Student: What is the target here, and what is the binder?

Tutor: The target is a DinB family protein from Bacteroidota, possibly one domain of it. The binder is a 65-residue minibinder. Every structure and every outcome we discuss is calculated; nothing has been measured at the bench.

Student: These are the sequences I have.
Target: MKQIPRPLPGTYPAYYASYISDLVGEDLSAALRYVSEDEWRTQEMVPDELWNHRYAPGKWTIKEVFQHIVDVERVFSYRALCIARNERASLPGMDENAYQDESRAGERTVPSIMREMEAVRHSTMELFDNFDDKALSRSGIANGNQITVPALGWIIAGHSAHHMRIIRERYLVQPLPSHGAAFTKALVR
Starting binder: MTEEEREELAAELERRARRYPGADSFRDIMSAVRAIHFGQSSPDETDDILEFLEDAVERAERESR

Here is the predicted structure of the unmutated complex.
Amino acid sequence: MKQIPRPLPGTYPAYYASYISDLVGEDLSAALRYVSEDEWRTQEMVPDELWNHRYAPGKWTIKEVFQHIVDVERVFSYRALCIARNERASLPGMDENAYQDESRAGERTVPSIMREMEAVRHSTMELFDNFDDKALSRSGIANGNQITVPALGWIIAGHSAHHMRIIRERYLVQPLPSHGAAFTKALVR
Amino acid sequence: MTEEEREELAAELERRARRYPGADSFRDIMSAVRAIHFGQSSPDETDDILEFLEDAVERAERESR
């Protein structure tokens, strides 16, 4: 199997750095498998009545977060495919809020969302497993940012892991009444 | 923080950053501004990017005295 090590700083937008640095493992295939296990474990932790829960005004429901992870993985895999195939055009950004507004995630069952997530993850792993060294050395432009093929894969993993932490820390945790927002913010981060 | 408050903070941070276009972090700052400016990031990602942006702008100001 092809080993894809962590991307170097400067090969992806810097605001993704913490998503990547927080992942366990030094190979993309291992990181994606770990994240898949984390997704299923987190899904098992969500009580049935909380799947449409928002922990604050303006935040998404847990179903919407799961659908968002799938949508982002598809878009970033598309970027990886294009750049690996030597695409020279600048690739568009993704309006995540607009995509979520149209997703109708709340109308889906959890098993249906998890089946899509599993199928997309399998496709992602096959895509990256079959890139050669030449493809893995390429960079391109997406959403106005220089980015490499390996970085896109690691961001897919890091983005999901980040949202799984948010679900556990913010959706599944209630604030302590006597310590207020400051203490609660520290706990959920 | 409301969506309007987030947009106002991002706009203010962008204005502050543009005073220092030579700062080492300027490219990274403008990348973060683009991620927020179109409403393209999820609500939780936007909060994280704003924290990154605030830190990066403060560094640019310190470096550019």
Where do they meet?

Tutor: The target's site combines Ala14 and Tyr15, a loop with Lys59 and Trp60, a stretch from Gly93 to Asn97, a polar patch from Asn143 to Gln146, and helices carrying His68, His159, His162, His163 and Arg170. In the starting model, binder helix 2 faces Tyr15 and the asparagines, the loop at 39 to 42 runs along Asp95 to Asn97, and helix 3 brings acidic residues to Lys59, Arg170 and the histidines.

Student: Take alanine 35 to threonine, in helix 2, with glutamine 40 to glutamate, in the loop. Is this variant a gain or a loss for binding?

Tutor: Seemingly a gain, a plain one by prediction, and it becomes the running best. Ala35 only rests against target Tyr15; Thr35 also hydrogen-bonds to it. Gln40 touches Asp95 and hydrogen-bonds to Asn143, while Glu40 forms a salt bridge with target Arg79 and a hydrogen bond to the backbone of Met94. Opposite charges probably help at 40, but the two changes share the credit.

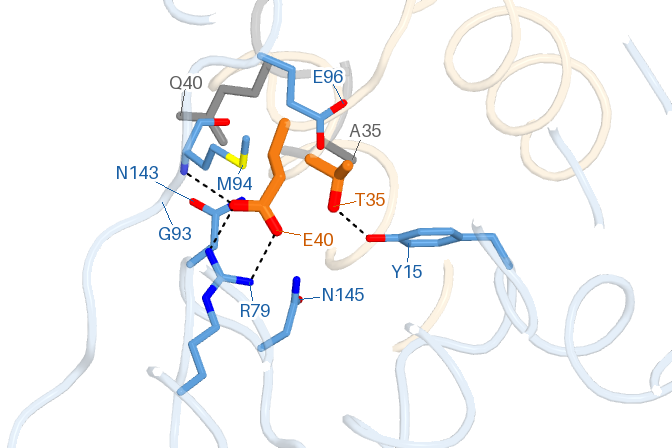
Binder glutamine 40 to glutamate and alanine 35 to threonine (old side chains gray, new orange), with target Tyr15, Arg79, Gly93, Met94, Glu96, Asn143 and Asn145 in blue. Throughout, dashed lines are the polar contacts of just the one model drawn; a bond that most other predictions lack is treated as absent in the text.

Student: Next, arginine 34 to asparagine in helix 2, with phenylalanine 52 to tryptophan in helix 3. A colleague thinks it binds more poorly than the running best. Is that true?

Tutor: Yes, your colleague is right, according to the model, so the running best stays. Arg34 hydrogen-bonds to target Asn145 and the backbone of Gly144; Asn34 has only one hydrogen bond, to the backbone of Asn143. Trp52 touches Ala14 and Tyr15, as Phe52 does. The shorter side chain at 34 may cost contact, though the changes came together.

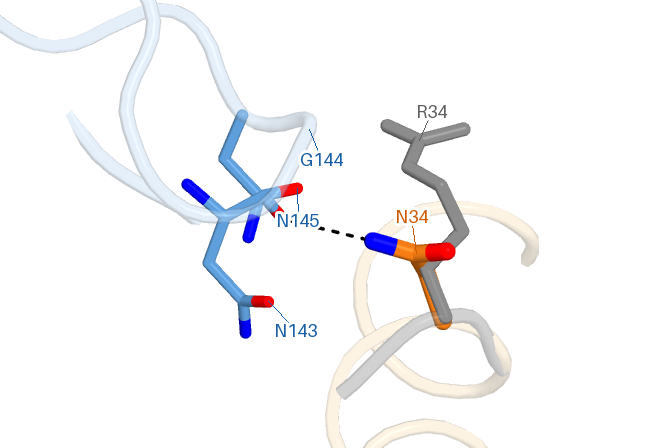
Binder arginine 34 to asparagine, near target Asn143, Gly144 and Asn145.

Student: True or false: glutamate 40 to tyrosine, aspartate 47 to tryptophan and phenylalanine 52 to isoleucine, the last two in helix 3, change binding very little?

Tutor: False; predicted binding deteriorates, and by a lot. The variant is dropped. The model cannot place this complex reliably, so there are no new contacts to read. At stake were the salt bridges from Glu40 to target Arg79 and from Asp47 to Lys59, and Phe52's contact with Ala14 and Tyr15. Losing two negative charges beside basic residues is a likely contributor.

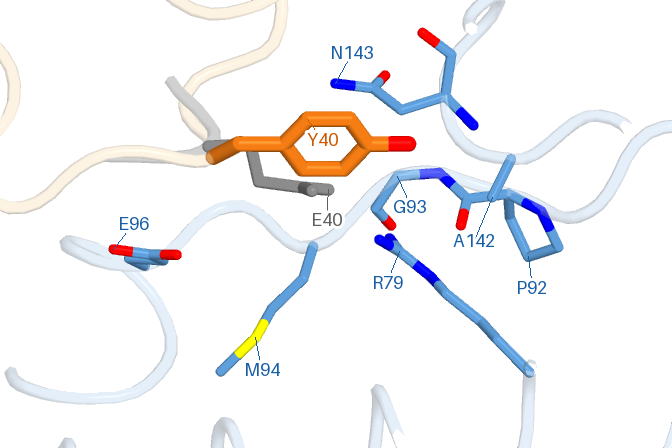
Binder glutamate 40 to tyrosine, laid onto the earlier design's pose, with target Arg79, Pro92, Gly93, Met94, Glu96, Ala142 and Asn143.

Student: Is the variant with glutamate 40 to asparagine and proline 43 to aspartate, at the start of helix 3, a poorer binder than the running best?

Tutor: Yes, a much poorer binder by prediction, and it goes no further. Again the modelled placement is too uncertain to interpret. Before the change, Glu40 pairs with target Arg79, and Pro43 sits against Lys59 and Trp60. Asparagine has no charge to offer Arg79, which may be part of the problem.

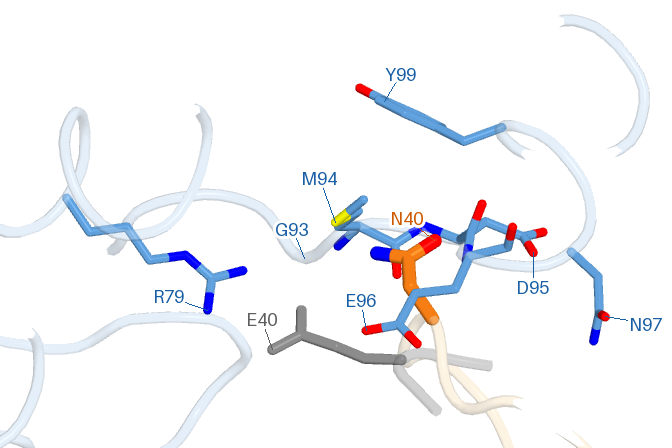
Binder glutamate 40 to asparagine, laid onto the earlier design's pose, with target Arg79, Gly93, Met94, Asp95, Glu96, Asn97 and Tyr99.

Student: Now glycine 39 to leucine and serine 42 to methionine in the loop, plus glutamate 45 to lysine in helix 3. Gain or loss?

Tutor: Seemingly a loss, and a large one in the predictions; the running best is kept. No dependable pose emerges. Gly39 and Ser42 both make backbone hydrogen bonds to target Glu96, and Ser42 also touches Trp60 and His68. Glu45 hydrogen-bonds to His68, His159 and His163. Lysine reverses the charge there, a plausible cause that the other two changes keep from being certain.

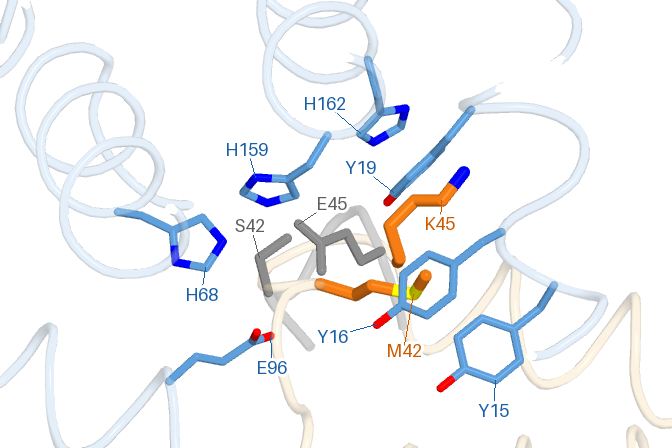
Binder serine 42 to methionine and glutamate 45 to lysine, with target Tyr15, Tyr16, Tyr19, His68, Glu96, His159 and His162.

Student: What about arginine 6 to histidine, in helix 1, with phenylalanine 52 to tryptophan? My colleague expects weaker binding than the running best.

Tutor: No, binding is comparable in the model, so nothing is carried forward. Arg6 lies near target Lys59, positive beside positive, and His6 makes no lasting contact. Trp52 keeps to Ala14 and Tyr15. Elsewhere, Glu40 gains a hydrogen bond to Asn143 and Asp48 a salt bridge with Arg170. Why those gains bring no advantage, the contacts don't say.

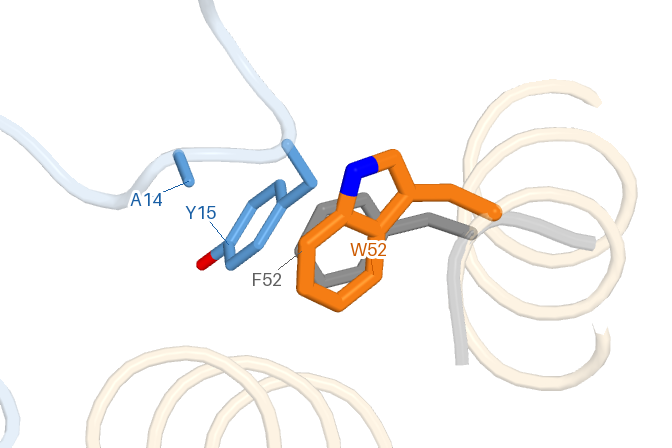
Binder phenylalanine 52 to tryptophan, beside target Ala14 and Tyr15.

Student: True or false: phenylalanine 38 to tyrosine in helix 2, with proline 43 to valine and glutamate 45 to leucine in helix 3, makes little difference?

Tutor: False; binding is predicted to deteriorate badly, and the running best stands. The new arrangement cannot be modelled with confidence. Phe38 had rested on target Gly93, Met94 and Asn143, Pro43 on Lys59 and Trp60, and Glu45 had hydrogen-bonded to three histidines. Leucine's side chain cannot make those hydrogen bonds, a probable but unisolated cause.

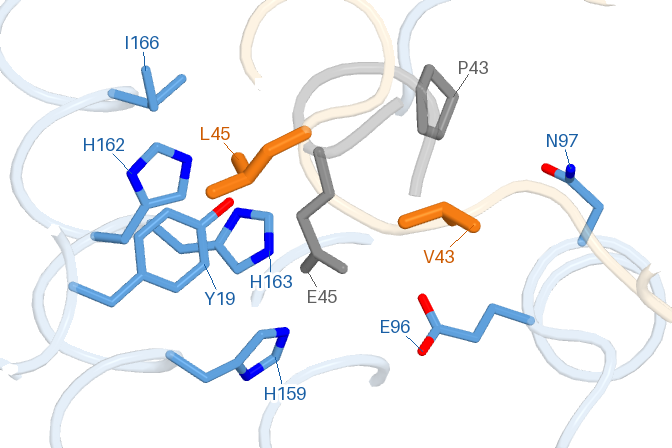
Binder glutamate 45 to leucine and proline 43 to valine, laid onto the earlier design's pose, with target Tyr19, Glu96, Asn97, His159, His162, His163 and Ile166.

Student: Is the variant with arginine 34 to threonine and phenylalanine 52 to glutamine a poorer binder?

Tutor: Yes, far poorer by prediction, and it is set aside. Neither new side chain holds a lasting contact: Arg34's hydrogen bonds near target Gly144 and Asn145 go, as does Phe52's contact with Ala14 and Tyr15. Glu45 also loses its hydrogen bonds to His68 and His163. Swapping an aromatic for a polar side chain at 52 may contribute.

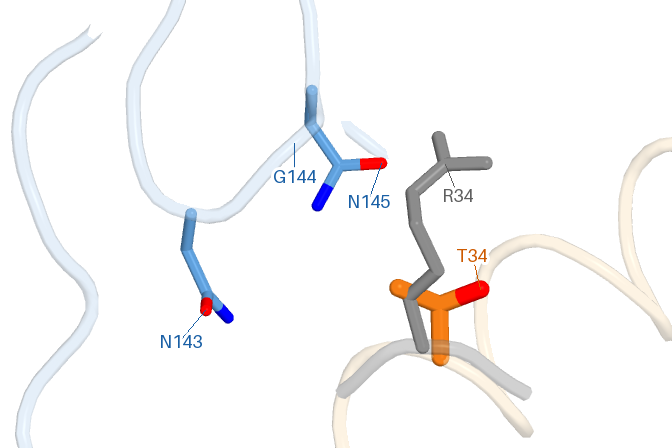
Binder arginine 34 to threonine, near target Asn143, Gly144 and Asn145.

Student: Serine 31 to arginine in helix 2, with glycine 39 to valine in the loop: gain or loss?

Tutor: Seemingly a loss, and the model makes it a large one, so the running best remains. The pose is unreliable. Ser31 had hydrogen-bonded to target Asn145, and Gly39 had paired backbone to backbone with Glu96. Both replacements are much bulkier, and crowding is a reasonable suspicion.

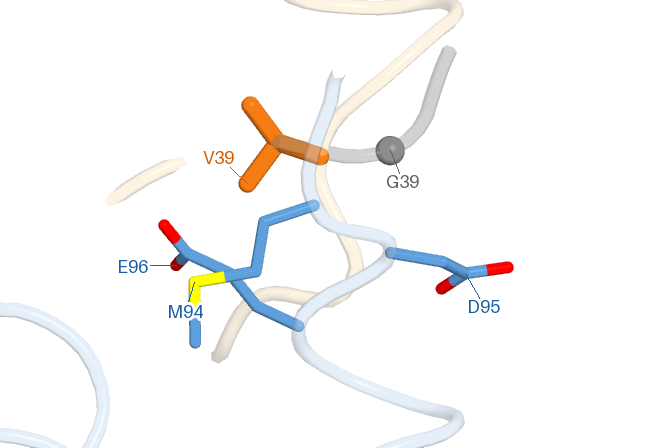
Binder glycine 39 to valine, laid onto the earlier design's pose, with target Met94, Asp95 and Glu96.

Student: And glutamate 45 to alanine with isoleucine 49 to methionine, both in helix 3? Does it bind more poorly, as my colleague says?

Tutor: Yes, your colleague is right, and the predicted drop is large; the variant is not kept. No trustworthy pose is found. Ile49 had sat against target Tyr15, while Glu45 had served His68, His159 and His163. Alanine's side chain cannot hydrogen-bond to them, which may matter, though methionine came in at the same time.

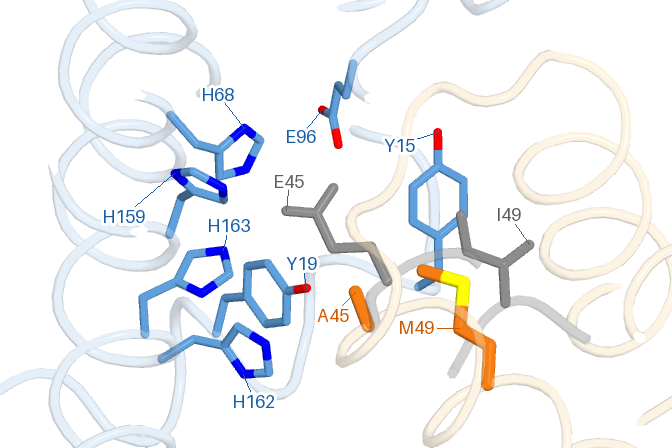
Binder glutamate 45 to alanine and isoleucine 49 to methionine, with target Tyr15, Tyr19, His68, Glu96, His159, His162 and His163.

Student: True or false: histidine 37 to asparagine in helix 2, with phenylalanine 52 to tryptophan, changes binding very little?

Tutor: False; predicted binding plainly improves, and this is the new running best. Yet position 37 has no lasting target contact before or after, and Trp52 touches the same Ala14 and Tyr15 as Phe52. The contacts don't explain the gain, and neither change can claim it alone.

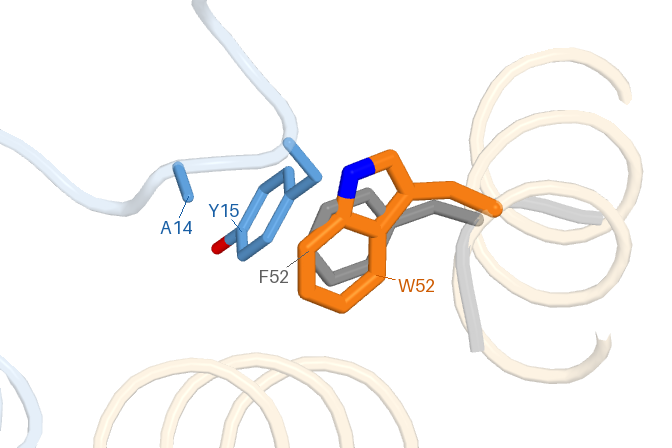
Binder phenylalanine 52 to tryptophan, made alongside histidine 37 to asparagine, with target Ala14 and Tyr15.

Student: Is aspartate 44 to glutamine with aspartate 48 to histidine, both in helix 3, a poorer binder?

Tutor: Yes, much poorer in the predictions, and the running best is unchanged. The complex can't be placed with confidence. Asp44 had formed salt bridges with target Lys59 and Arg170 and a hydrogen bond to Tyr55; Asp48 had hydrogen-bonded to His162. Losing negative charge near two basic residues is a likely factor.

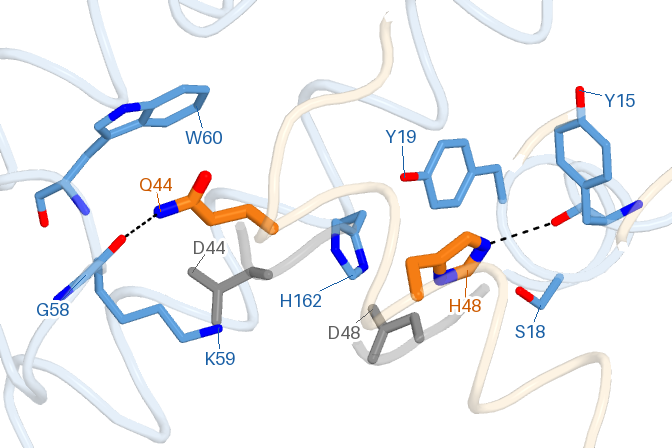
Binder aspartate 44 to glutamine and aspartate 48 to histidine, with target Tyr15, Ser18, Tyr19, Gly58, Lys59, Trp60 and His162.

Student: Three changes in helix 2: serine 31 to alanine, arginine 34 to asparagine and phenylalanine 38 to threonine. Gain or loss?

Tutor: Seemingly a gain, a plain one by prediction, and the variant becomes the running best. Ala31 gives up a hydrogen bond to target Asn145 for faint contacts. Asn34 now hydrogen-bonds to Asn145 and to the backbone of Asn143. Phe38 had covered Gly93, Met94, Asp95 and Asn143; Thr38 touches and hydrogen-bonds to Asn143. Small polar side chains may suit this polar patch, but the three changes aren't separated.

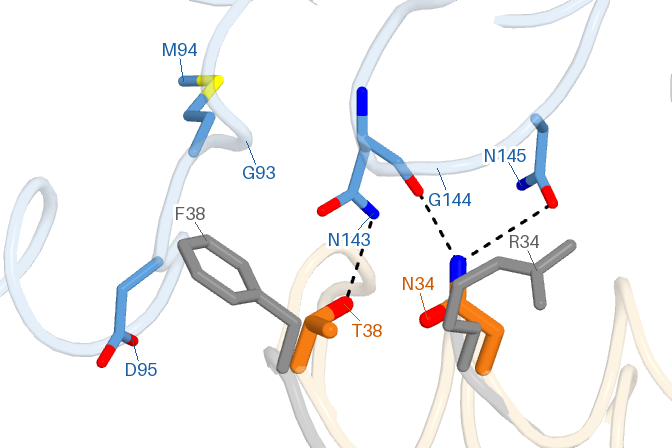
Binder phenylalanine 38 to threonine and arginine 34 to asparagine, with target Gly93, Met94, Asp95, Asn143, Gly144 and Asn145.

Student: My colleague thinks glycine 39 to alanine with proline 43 to aspartate binds more poorly. True?

Tutor: Yes, far more poorly in the model, so it is discarded. Ala39 touches target Tyr15 but loses Gly39's backbone hydrogen bond with Glu96. Asp43 hydrogen-bonds to Asn97 but no longer rests on Lys59 and Trp60, where Pro43 had sat. Nearby, Ser41 loses its backbone hydrogen bond to Glu96. The new contacts probably don't repay the lost ones.

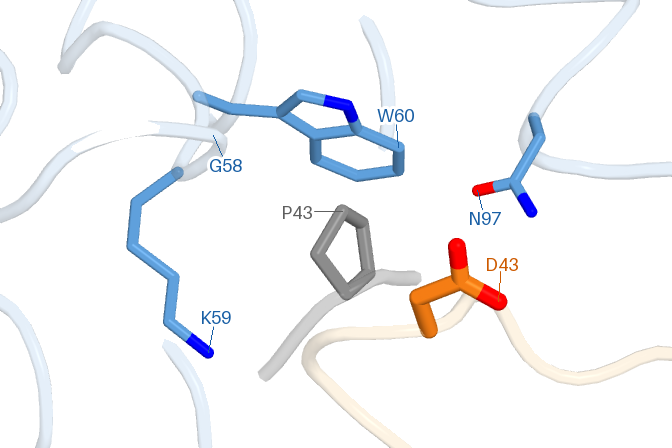
Binder proline 43 to aspartate, with target Gly58, Lys59, Trp60 and Asn97.

Student: True or false: glutamate 40 to phenylalanine with serine 42 to asparagine, both in the loop, matters little?

Tutor: False; binding deteriorates greatly by prediction, and the running best holds. Asn42 keeps Ser42's contacts with target Trp60, His68 and Glu96. Phe40 merely grazes Glu96, losing the salt bridge with Arg79 and the contacts at Met94 and Asn143. An uncharged ring cannot replace that salt bridge, so position 40 is the likelier source.

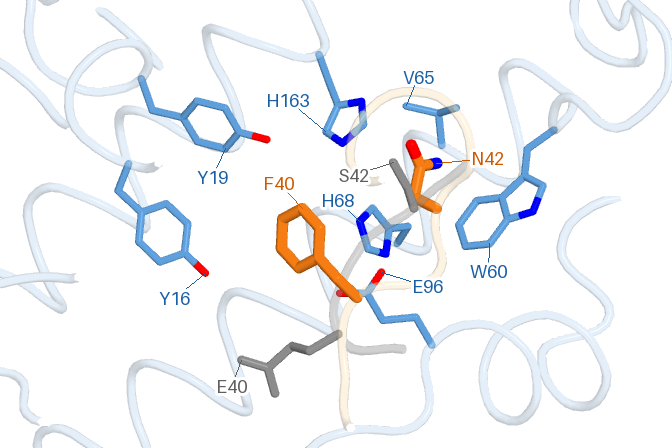
Binder glutamate 40 to phenylalanine and serine 42 to asparagine, with target Tyr16, Tyr19, Trp60, Val65, His68, Glu96 and His163.

Student: Is glutamate 40 to glutamine with aspartate 44 to isoleucine a poorer binder?

Tutor: Yes, a far poorer one as predicted, and it is not adopted. The modelled pose is too doubtful to read. Both changes remove a negative charge, one that had faced target Arg79 and one that had faced Lys59 and Arg170. That shared loss is a plausible reason.

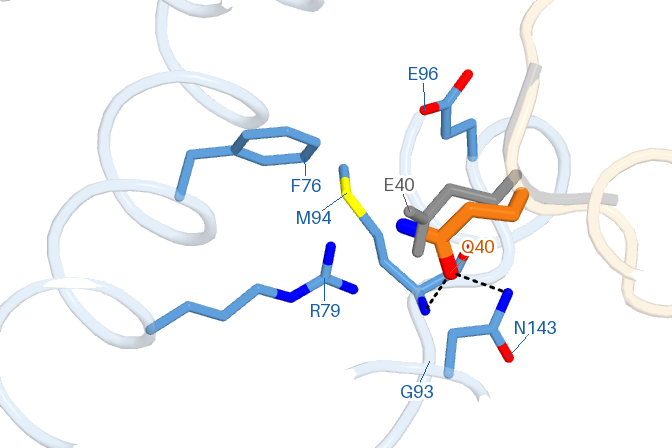
Binder glutamate 40 to glutamine, with target Phe76, Arg79, Gly93, Met94, Glu96 and Asn143.

Student: Now threonine 35 to alanine with glutamate 40 to glutamine. Gain or loss?

Tutor: Seemingly a loss, again large by prediction, so the running best stays. Ala35 still touches target Tyr15 but loses the hydrogen bond. Gln40 still reaches Gly93, Met94 and Asn143 but has no salt bridge with Arg79. Those two losses probably matter together; their shares remain unknown.

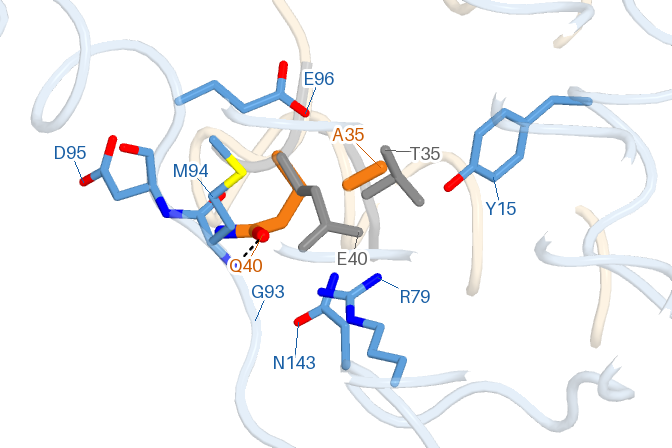
Binder glutamate 40 to glutamine and threonine 35 to alanine, with target Tyr15, Arg79, Gly93, Met94, Asp95, Glu96 and Asn143.

Student: So which design ends up best?

Tutor: The one with alanine 31, asparagine 34, threonine 35, asparagine 37, threonine 38, glutamate 40 and tryptophan 52. It is predicted to bind far better than the start.
Final binder: MTEEEREELAAELERRARRYPGADSFRDIMAAVNTINTGESSPDETDDILEWLEDAVERAERESR

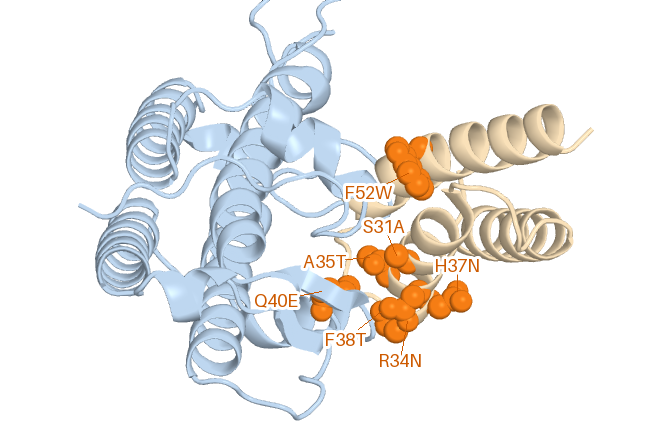
The whole final complex, target pale blue and binder pale orange, with side chains that differ from the start as orange spheres.

Student: What does this target want from a binder?

Tutor: Above all, the predictions favor acidic side chains facing its basic and histidine-rich surface. Glutamate at 40 suits Arg79; tyrosine, asparagine, phenylalanine and glutamine there all came with large losses. Aspartate at 44 suits Lys59 and Arg170, and glutamate at 45 suits the histidines. Aspartates at 47 and 48 look worth keeping too, on thinner evidence.

Student: And the rest of the interface?

Tutor: They favor glycine at 39 and proline at 43, where the loop meets Glu96, Lys59 and Trp60; every replacement tried fared badly. Beside Ala14 and Tyr15, they favor threonine at 35, isoleucine at 49 and an aromatic at 52. Tryptophan at 52 appeared in better, equal and worse variants, so its own effect is unsettled. Near the asparagines, small side chains at 31, 34 and 38 work as a set, though asparagine 34 did not help in its earlier pairing. What to avoid is neutralizing or reversing the acids, or adding bulk at 39. Because changes always came in groups, treat each single-position lesson as likely rather than settled.